Client: My target is a transcriptional regulatory protein from Thermosipho: MKTNEIKKGEKIFEEGQEANSVYLIKSGEVVVKFGQLEEKLEKNDVIGIESLINENYTESAIAHTDVKLTELTPEEFKELYSGTDVEKKAIKSFTKRTMKLLGWL

My starting binder is this nanobody: EVQLVESGGGLVQAGESLRLSCAASGSGSRIDYAGWYRQPPGKQREGVAAILSGDRTYYAESVKGRFAISKANAKNTVYLQMNSLRPEDTAVYYCKVYIGGELYWGQGTQVTVSS

Structure prediction before any mutation:
């Protein structure tokens, strides 16, 4: 588990890249891009949830402002956040984005 | 370059079953997400079923308990099992897949359910 500081405009991860990390946003804004859609995420949001199921990232994440992130392995995230409101909110947020992508929301 | 091949449609009697298939080719990537949609005669296209990460599934209320979506990653194929079919299920059925960061639609397959 480590803290990453990412400058505005820098990529955190790309669609198709092997998903090895989950990130918790500590400050700043991140834009996620998926298909032809994008959304802004902020403090206390989680990105890179695909790593929990051993998949590649299905969206790209880019710093919209300067950001601070906590980077966790899937194992660390499960140990610290399994069954928590943080995990539930992250899964709900990710599910909502993918349902929008499919045109259900 | 990505191609979707839909199959399994046809004419059946009420109460019978059909299985639709949607196979993706021309991509080095696996299908990440998929959905089945239908357009009844004279109506707008509507969502029927979706399969998301972790094989989580969602259904329209009108088909819940009768239809089942599934994915076979080894064949890069999505299925729709349609049981207890009714005349109101008559529609052109389309698959939509998210693969390689992009969305693709199938060409559609007709399902006709007679009384």
């Amino acid at each position: 588990m480590k803290t990453n500081e990412i400058k505005k405009g820098e990529k955190i991860f790309e669609e198709g890249q092997e998903a090895n990390s989950v990130y918790l946003i500590k400050s700043g804004e991140v834009v996620v891009k998926f298909g032809q859609l994008e959304e802004k995420l902020e403090k206390n949001d989680v990105i890179g949830i695909e790593s929990l199921i051993n998949e590649n990232y299905t969206e790209s994440a880019i710093a919209h402002t300067d950001v601070k992130l906590t980077e966790l392995t899937p194992e660390e995230f499960k140990e610290l956040y399994s069954g928590t409101d943080v995990e539930k909110k992250a899964i709900k947020s990710f599910t909502k984005r993918t349902m929008k992508l499919l045109g259900w929301l | 370059e990505v191609q979707l091949v839909e199959s399994g449609g046809g004419l059946v009697q009420a109460g019978e079953s059909l299985r639709l298939s949607c196979a993706a080719s021309g991509s080095g990537s696996r299908i990440d997400y998929a959905g089945w949609y239908r357009q009844p005669p004279g109506k707008q296209r509507e969502g029927v079923a979706a399969i998301l990460s972790g094989d989580r599934t969602y259904y329209a209320e009108s088909v819940k308990g009768r239809f089942a979506i599934s994915k076979a990653n080894a064949k890069n194929t999505v299925y729709l099992q349609m049981n207890s079919l009714r005349p109101e299920d008559t529609a052109v059925y389309y698959c939509k897949v998210y693969i390689g960061g992009e969305l693709y639609w199938g060409q559609g397959t007709q399902v006709t359910v007679s009384s």

Where do they meet?

Consultant: Largely along a target helix bearing Phe94, Thr95, Thr98, Met99, Leu101 and Leu102, with target loops contributing Thr58, Trp104 and the acidic Glu15 and Glu55. All structures and outcomes here are computed, not measured. Numbering is sequential along each chain, with no antibody scheme.

Client: Would histidine in place of the binder's Leu52 be a gain or a loss for binding?

Consultant: A large predicted loss. This CDR2 leucine rests against target Met99, whereas histidine meets Thr95 instead. Giving up a hydrophobic pairing may be the cost.

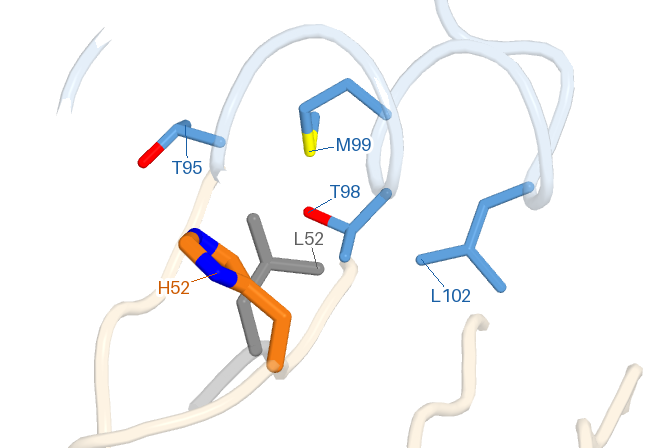
Histidine (orange) in place of Leu52 (gray), with target Thr95, Thr98, Met99 and Leu102 in blue. In every panel, a dashed line is a polar contact in that particular model; the text follows the consensus of the predictions, so the two can differ.

Client: Say we put tyrosine in place of Leu52. Gain, loss, or no real change?

Consultant: A large predicted loss. The variant cannot be placed reliably on the target, so contacts offer no explanation. Leucine stays.

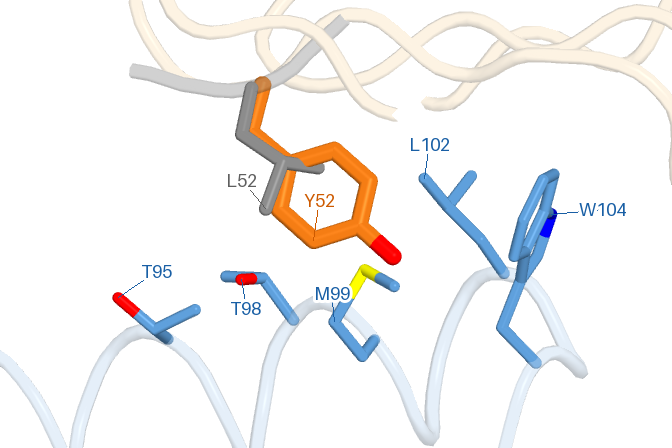
Tyrosine in place of Leu52, laid onto the earlier pose near target Thr95, Met99 and Trp104.

Client: Would serine in place of Asp32 mature affinity?

Consultant: Yes, it is predicted to. This CDR1 aspartate lies against target Thr58, close to Glu15 and Glu55. Serine only grazes Thr58 but is neutral, which probably relieves repulsion between negative charges. This becomes the best design so far.

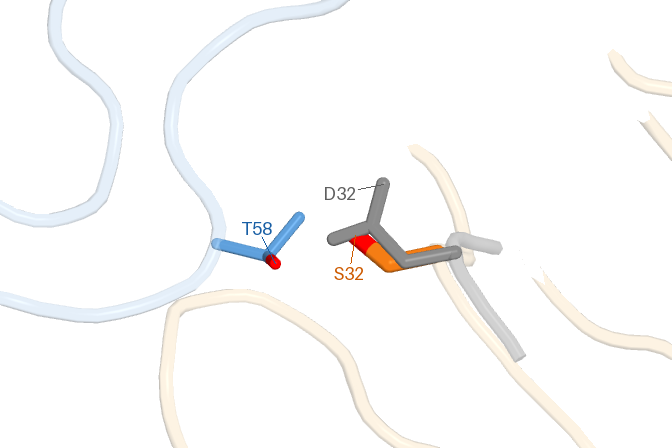
Serine in place of Asp32, beside target Thr58.

Client: Does leucine in place of the new Ser32 weaken binding?

Consultant: Yes, sharply, in the prediction. Leucine presses against target Thr58, but binder Tyr98 trades its hydrogen bond to that residue's backbone for one to Glu15. Tyr98 also loses target Phe34, and binder Tyr33 loses target Phe94. The bulk seems to disturb neighbouring contacts, so serine stays.

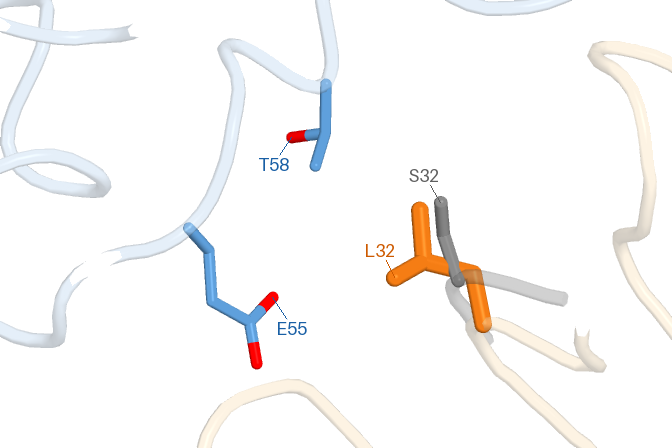
Leucine in place of Ser32, near target Glu55 and Thr58.

Client: Is phenylalanine in place of Leu103 worth synthesizing for tighter binding?

Consultant: No, it is predicted to bind far worse. This CDR3 leucine touches target Leu101, and the ring reaches Leu102 too. However, binder Tyr98 loses target Phe34 while gaining a hydrogen bond to Glu15, a shift that may outweigh the extra packing.

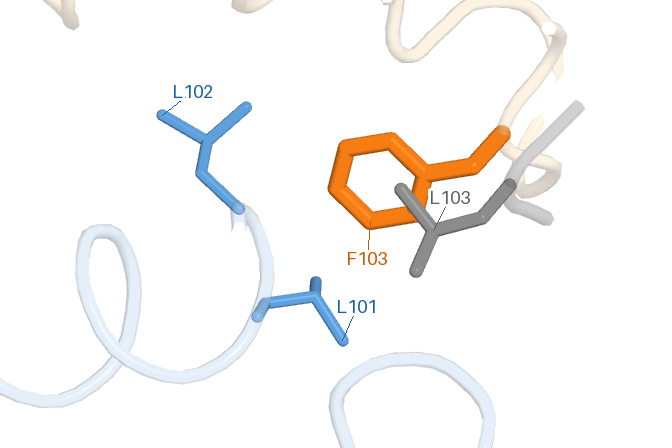
Phenylalanine in place of Leu103, with target Leu101 and Leu102.

Client: Would phenylalanine in place of Tyr33 be a gain or a loss?

Consultant: Neither, as modelled. This CDR1 ring keeps target Phe34, Thr98 and Leu102 and adds Leu101, while losing Phe94 and its hydrogen bond and packing with Thr58. The hydroxyl appears dispensable, though the substitution is not carried forward.

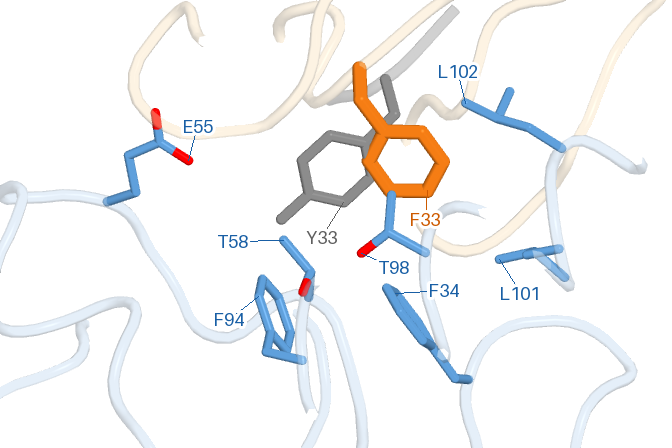
Phenylalanine in place of Tyr33, among target Phe34, Thr58, Phe94, Thr98, Leu101 and Leu102.

Client: Say we engineer phenylalanine in place of the binder's Ala34. Gain, loss, or no real change?

Consultant: A large computed loss. This CDR1 alanine just brushes target Leu102. The ring finds no lasting target contact, and binder Tyr33 loses target Phe94, perhaps because the nanobody must rearrange to accommodate it.

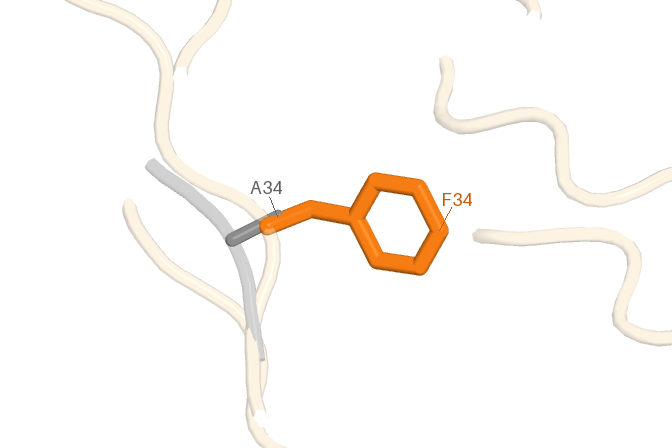
Phenylalanine in place of Ala34, with the old binder laid onto the new pose.

Client: Would histidine in place of Tyr33 count as affinity-maturing?

Consultant: Yes, predicted affinity improves. Histidine still nestles against target Thr58, Phe94, Thr98 and Leu102, without the Thr58 hydrogen bond or the Phe34 contact. Binder Ala50 gains target Met99, and binder Leu52 gains target Thr95, so the smaller ring may let CDR2 settle closer. It joins Ser32 in the best design so far.

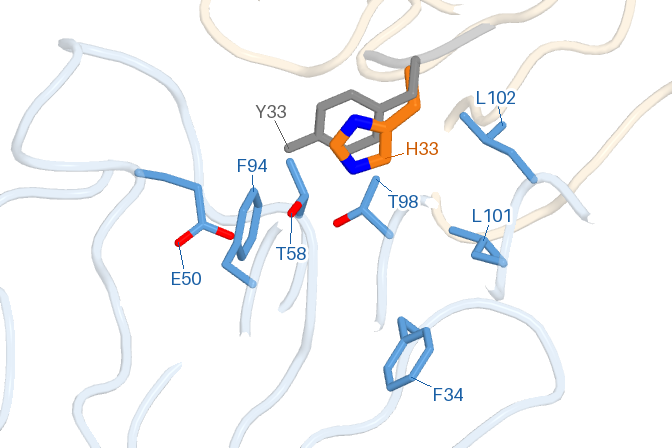
Histidine in place of Tyr33, among target Phe34, Thr58, Phe94, Thr98 and Leu102.

Client: Does arginine in place of Tyr59 weaken binding?

Consultant: No, modelled binding looks unaffected. Either side chain at this CDR2 position merely skims target Trp104, so little seems at stake. Tyrosine stays.

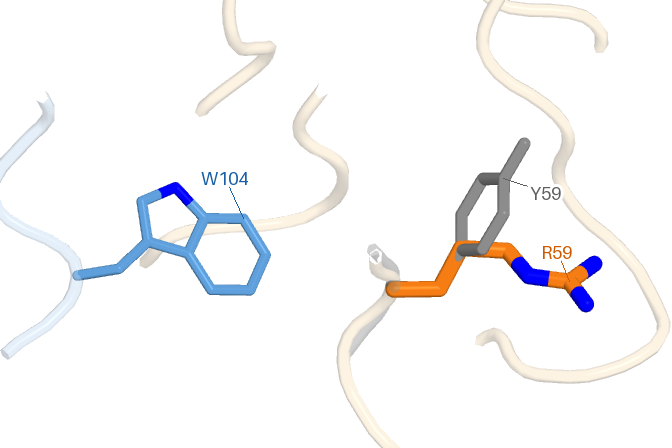
Arginine in place of Tyr59, near target Trp104.

Client: Is the variant with isoleucine in place of Ser53 worth making?

Consultant: Likely yes, as it is expected to bind more tightly. This CDR2 serine hardly reaches the target's Ile53, Glu55 and Thr58. Isoleucine fits against all three plus Phe94, apparently filling a partly hydrophobic space. The best design so far now carries it alongside Ser32 and His33.

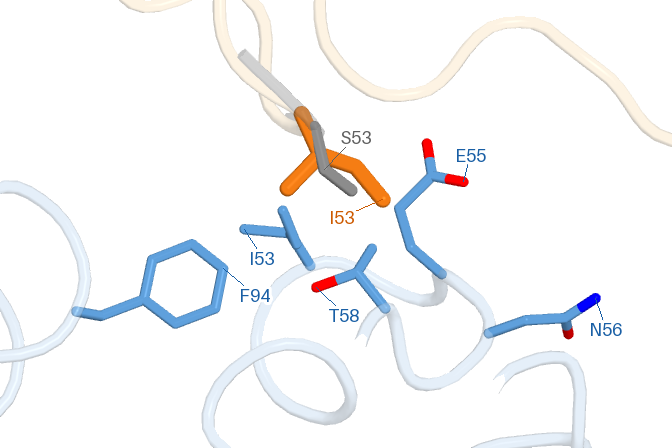
Isoleucine in place of binder Ser53, with target Ile53, Glu55, Thr58 and Phe94.

Client: On this updated design, would phenylalanine in place of Ala34 be a gain or a loss?

Consultant: Again a large predicted loss. Like alanine, the ring only brushes target Leu102. Binder Ala50 loses target Met99, and binder Ile53 exchanges target Thr58 for Glu50. Both attempts suggest that bulk here displaces other contacts.

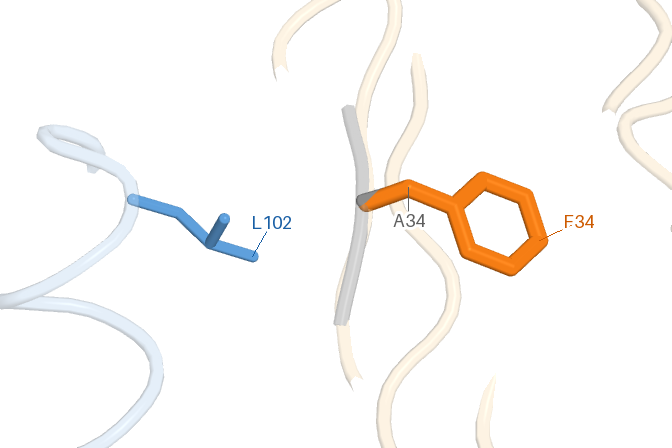
Phenylalanine in place of Ala34, near target Leu102.

Client: Say we put glutamate in place of Tyr98. Gain, loss, or no real change?

Consultant: A large loss in modelled binding. This CDR3 tyrosine hydrogen-bonds to the target backbone at Gly35 and Thr58 and lies against Thr58 and Leu101. Glutamate keeps only Leu101 and brings a negative charge near target Glu15, which probably repels it.

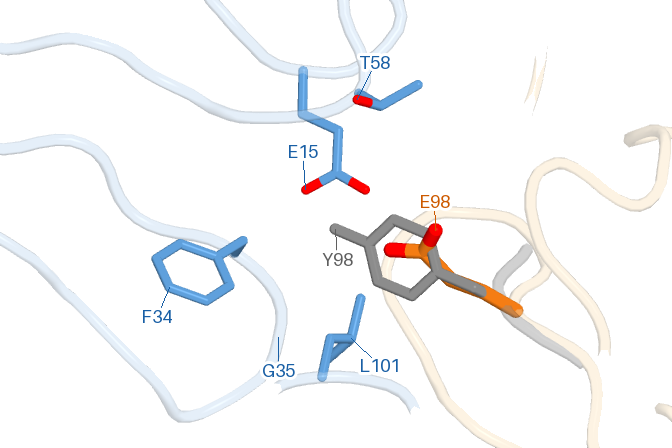
Glutamate in place of Tyr98, with target Glu15, Gly35, Thr58 and Leu101.

Client: Would lysine in place of Tyr98 mature affinity?

Consultant: No, it severely erodes predicted affinity. Lysine forms a salt bridge with target Glu15 and keeps the Thr58 backbone bond and Leu101 contact. It lacks the Gly35 bond and Thr58 packing, and a complementary charge apparently cannot replace the ring's fit.

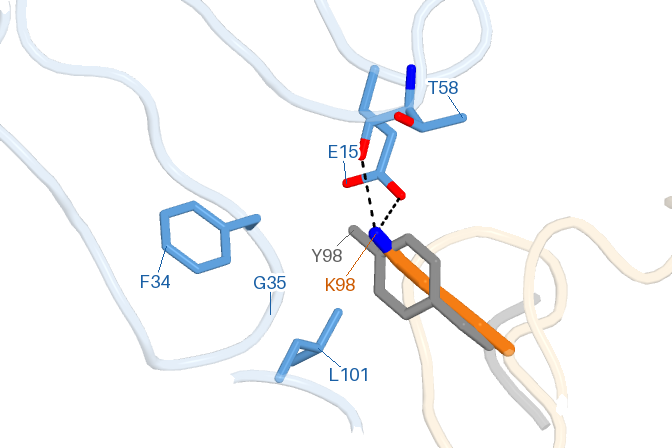
Lysine in place of Tyr98, with target Glu15, Gly35, Thr58 and Leu101.

Client: Does glycine in place of Asp55 weaken binding?

Consultant: No, computed binding is about the same. Neither residue at this CDR2 position engages the target consistently. Binder Gly101 adds a backbone hydrogen bond with target Gly35, without evident benefit. Aspartate stays.

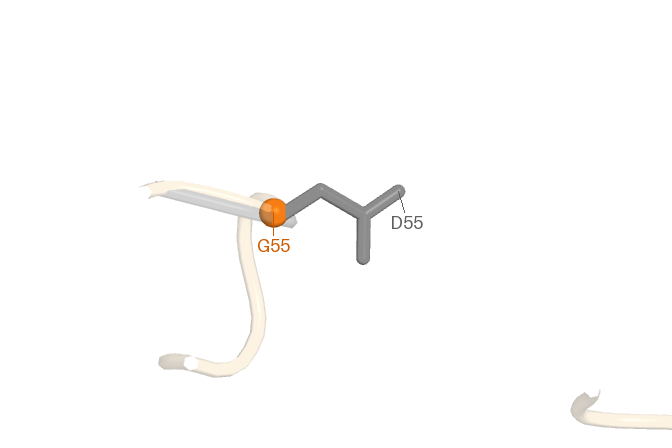
Glycine in place of Asp55, with no target residue close enough to show.

Client: Is serine in place of Tyr98 worth synthesizing?

Consultant: No, it is expected to bind far worse. Both hydrogen bonds to the target backbone vanish, leaving only a faint touch on Leu101. Serine is probably too short to span the gap.

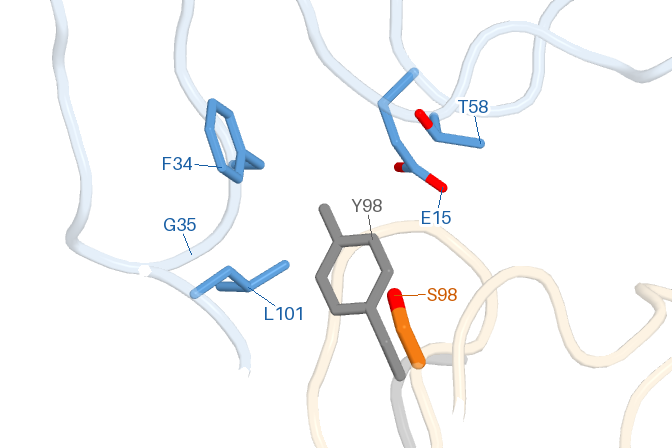
Serine in place of Tyr98, with target Glu15, Gly35, Thr58 and Leu101.

Client: Would histidine in place of Gly101 be a gain or a loss?

Consultant: A predicted loss. This CDR3 glycine's backbone hydrogen-bonds to target Glu15, while histidine both bonds with and leans on that glutamate. Binder Tyr98 gains contacts with target Glu15 and Gly35 but loses its bond and packing with Thr58, which seems a poor exchange.

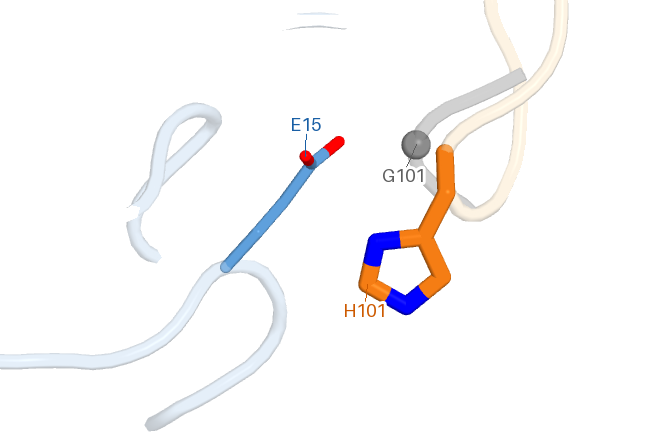
Histidine in place of Gly101, beside target Glu15.

Client: Say we engineer threonine in place of Arg56. Gain, loss, or no real change?

Consultant: No real change is predicted. This CDR2 arginine only grazes target Ile91 and Thr95, and threonine makes no lasting contact. The backbone bond between binder Gly101 and target Gly35 appears here too, with no clear gain. Arginine stays.

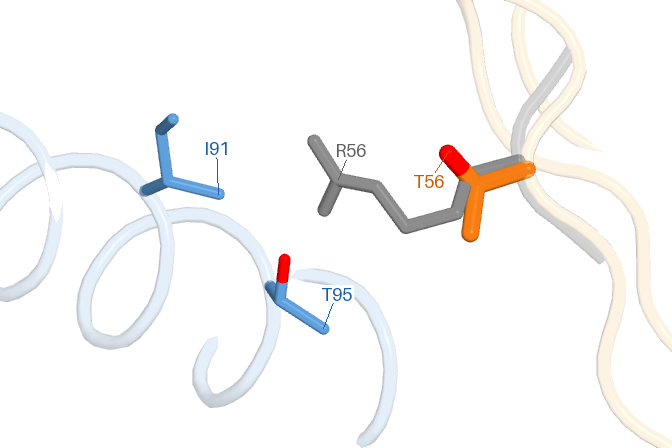
Threonine in place of Arg56, near target Ile91 and Thr95.

Client: Which design comes out best overall?

Consultant: The one with serine in place of Asp32, histidine in place of Tyr33 and isoleucine in place of Ser53. It is predicted to bind far better than the start, with a confidently modelled interface. Its sequence is: EVQLVESGGGLVQAGESLRLSCAASGSGSRISHAGWYRQPPGKQREGVAAILIGDRTYYAESVKGRFAISKANAKNTVYLQMNSLRPEDTAVYYCKVYIGGELYWGQGTQVTVSS

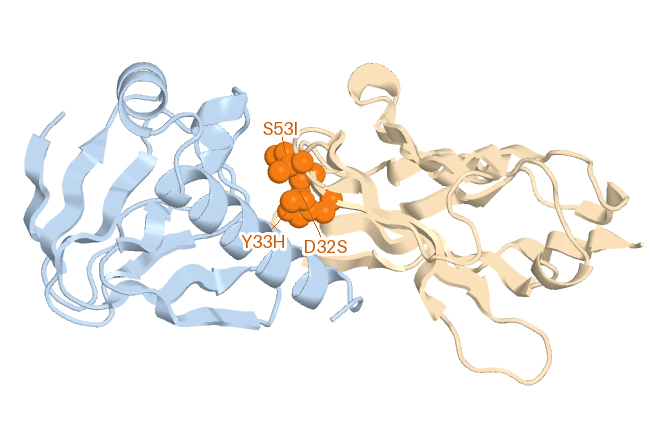
The final complex, with the target pale blue, the binder pale orange and the substituted side chains as orange spheres.

Client: So what does this target want from a binder?

Consultant: The predictions favor close packing along its helix. Binder His33 supplies a compact ring against target Phe94, Thr98 and Leu102, and binder Leu52 and Ile53 add aliphatic side chains. Binder Ala50 and Tyr58 cover target Met99, and binder Leu103 covers target Leu101. Binder Tyr37 and Lys96 hydrogen-bond to the backbone of target Leu102, with Tyr37 also engaging Trp104, though no variant tests those two.

By the target's acidic loops, they favor a small neutral residue at binder position 32, glycine at 101, and tyrosine at 98 reaching the backbone of target Gly35 and Thr58. They disfavor negative charge near target Glu15 and Glu55, bulk at binder positions 32 and 34, and rings replacing the leucines at 52 and 103. Binder positions 55, 56 and 59 look tolerant, on one substitution each. Be wary of extra contacts that draw Tyr98 away from its existing partners.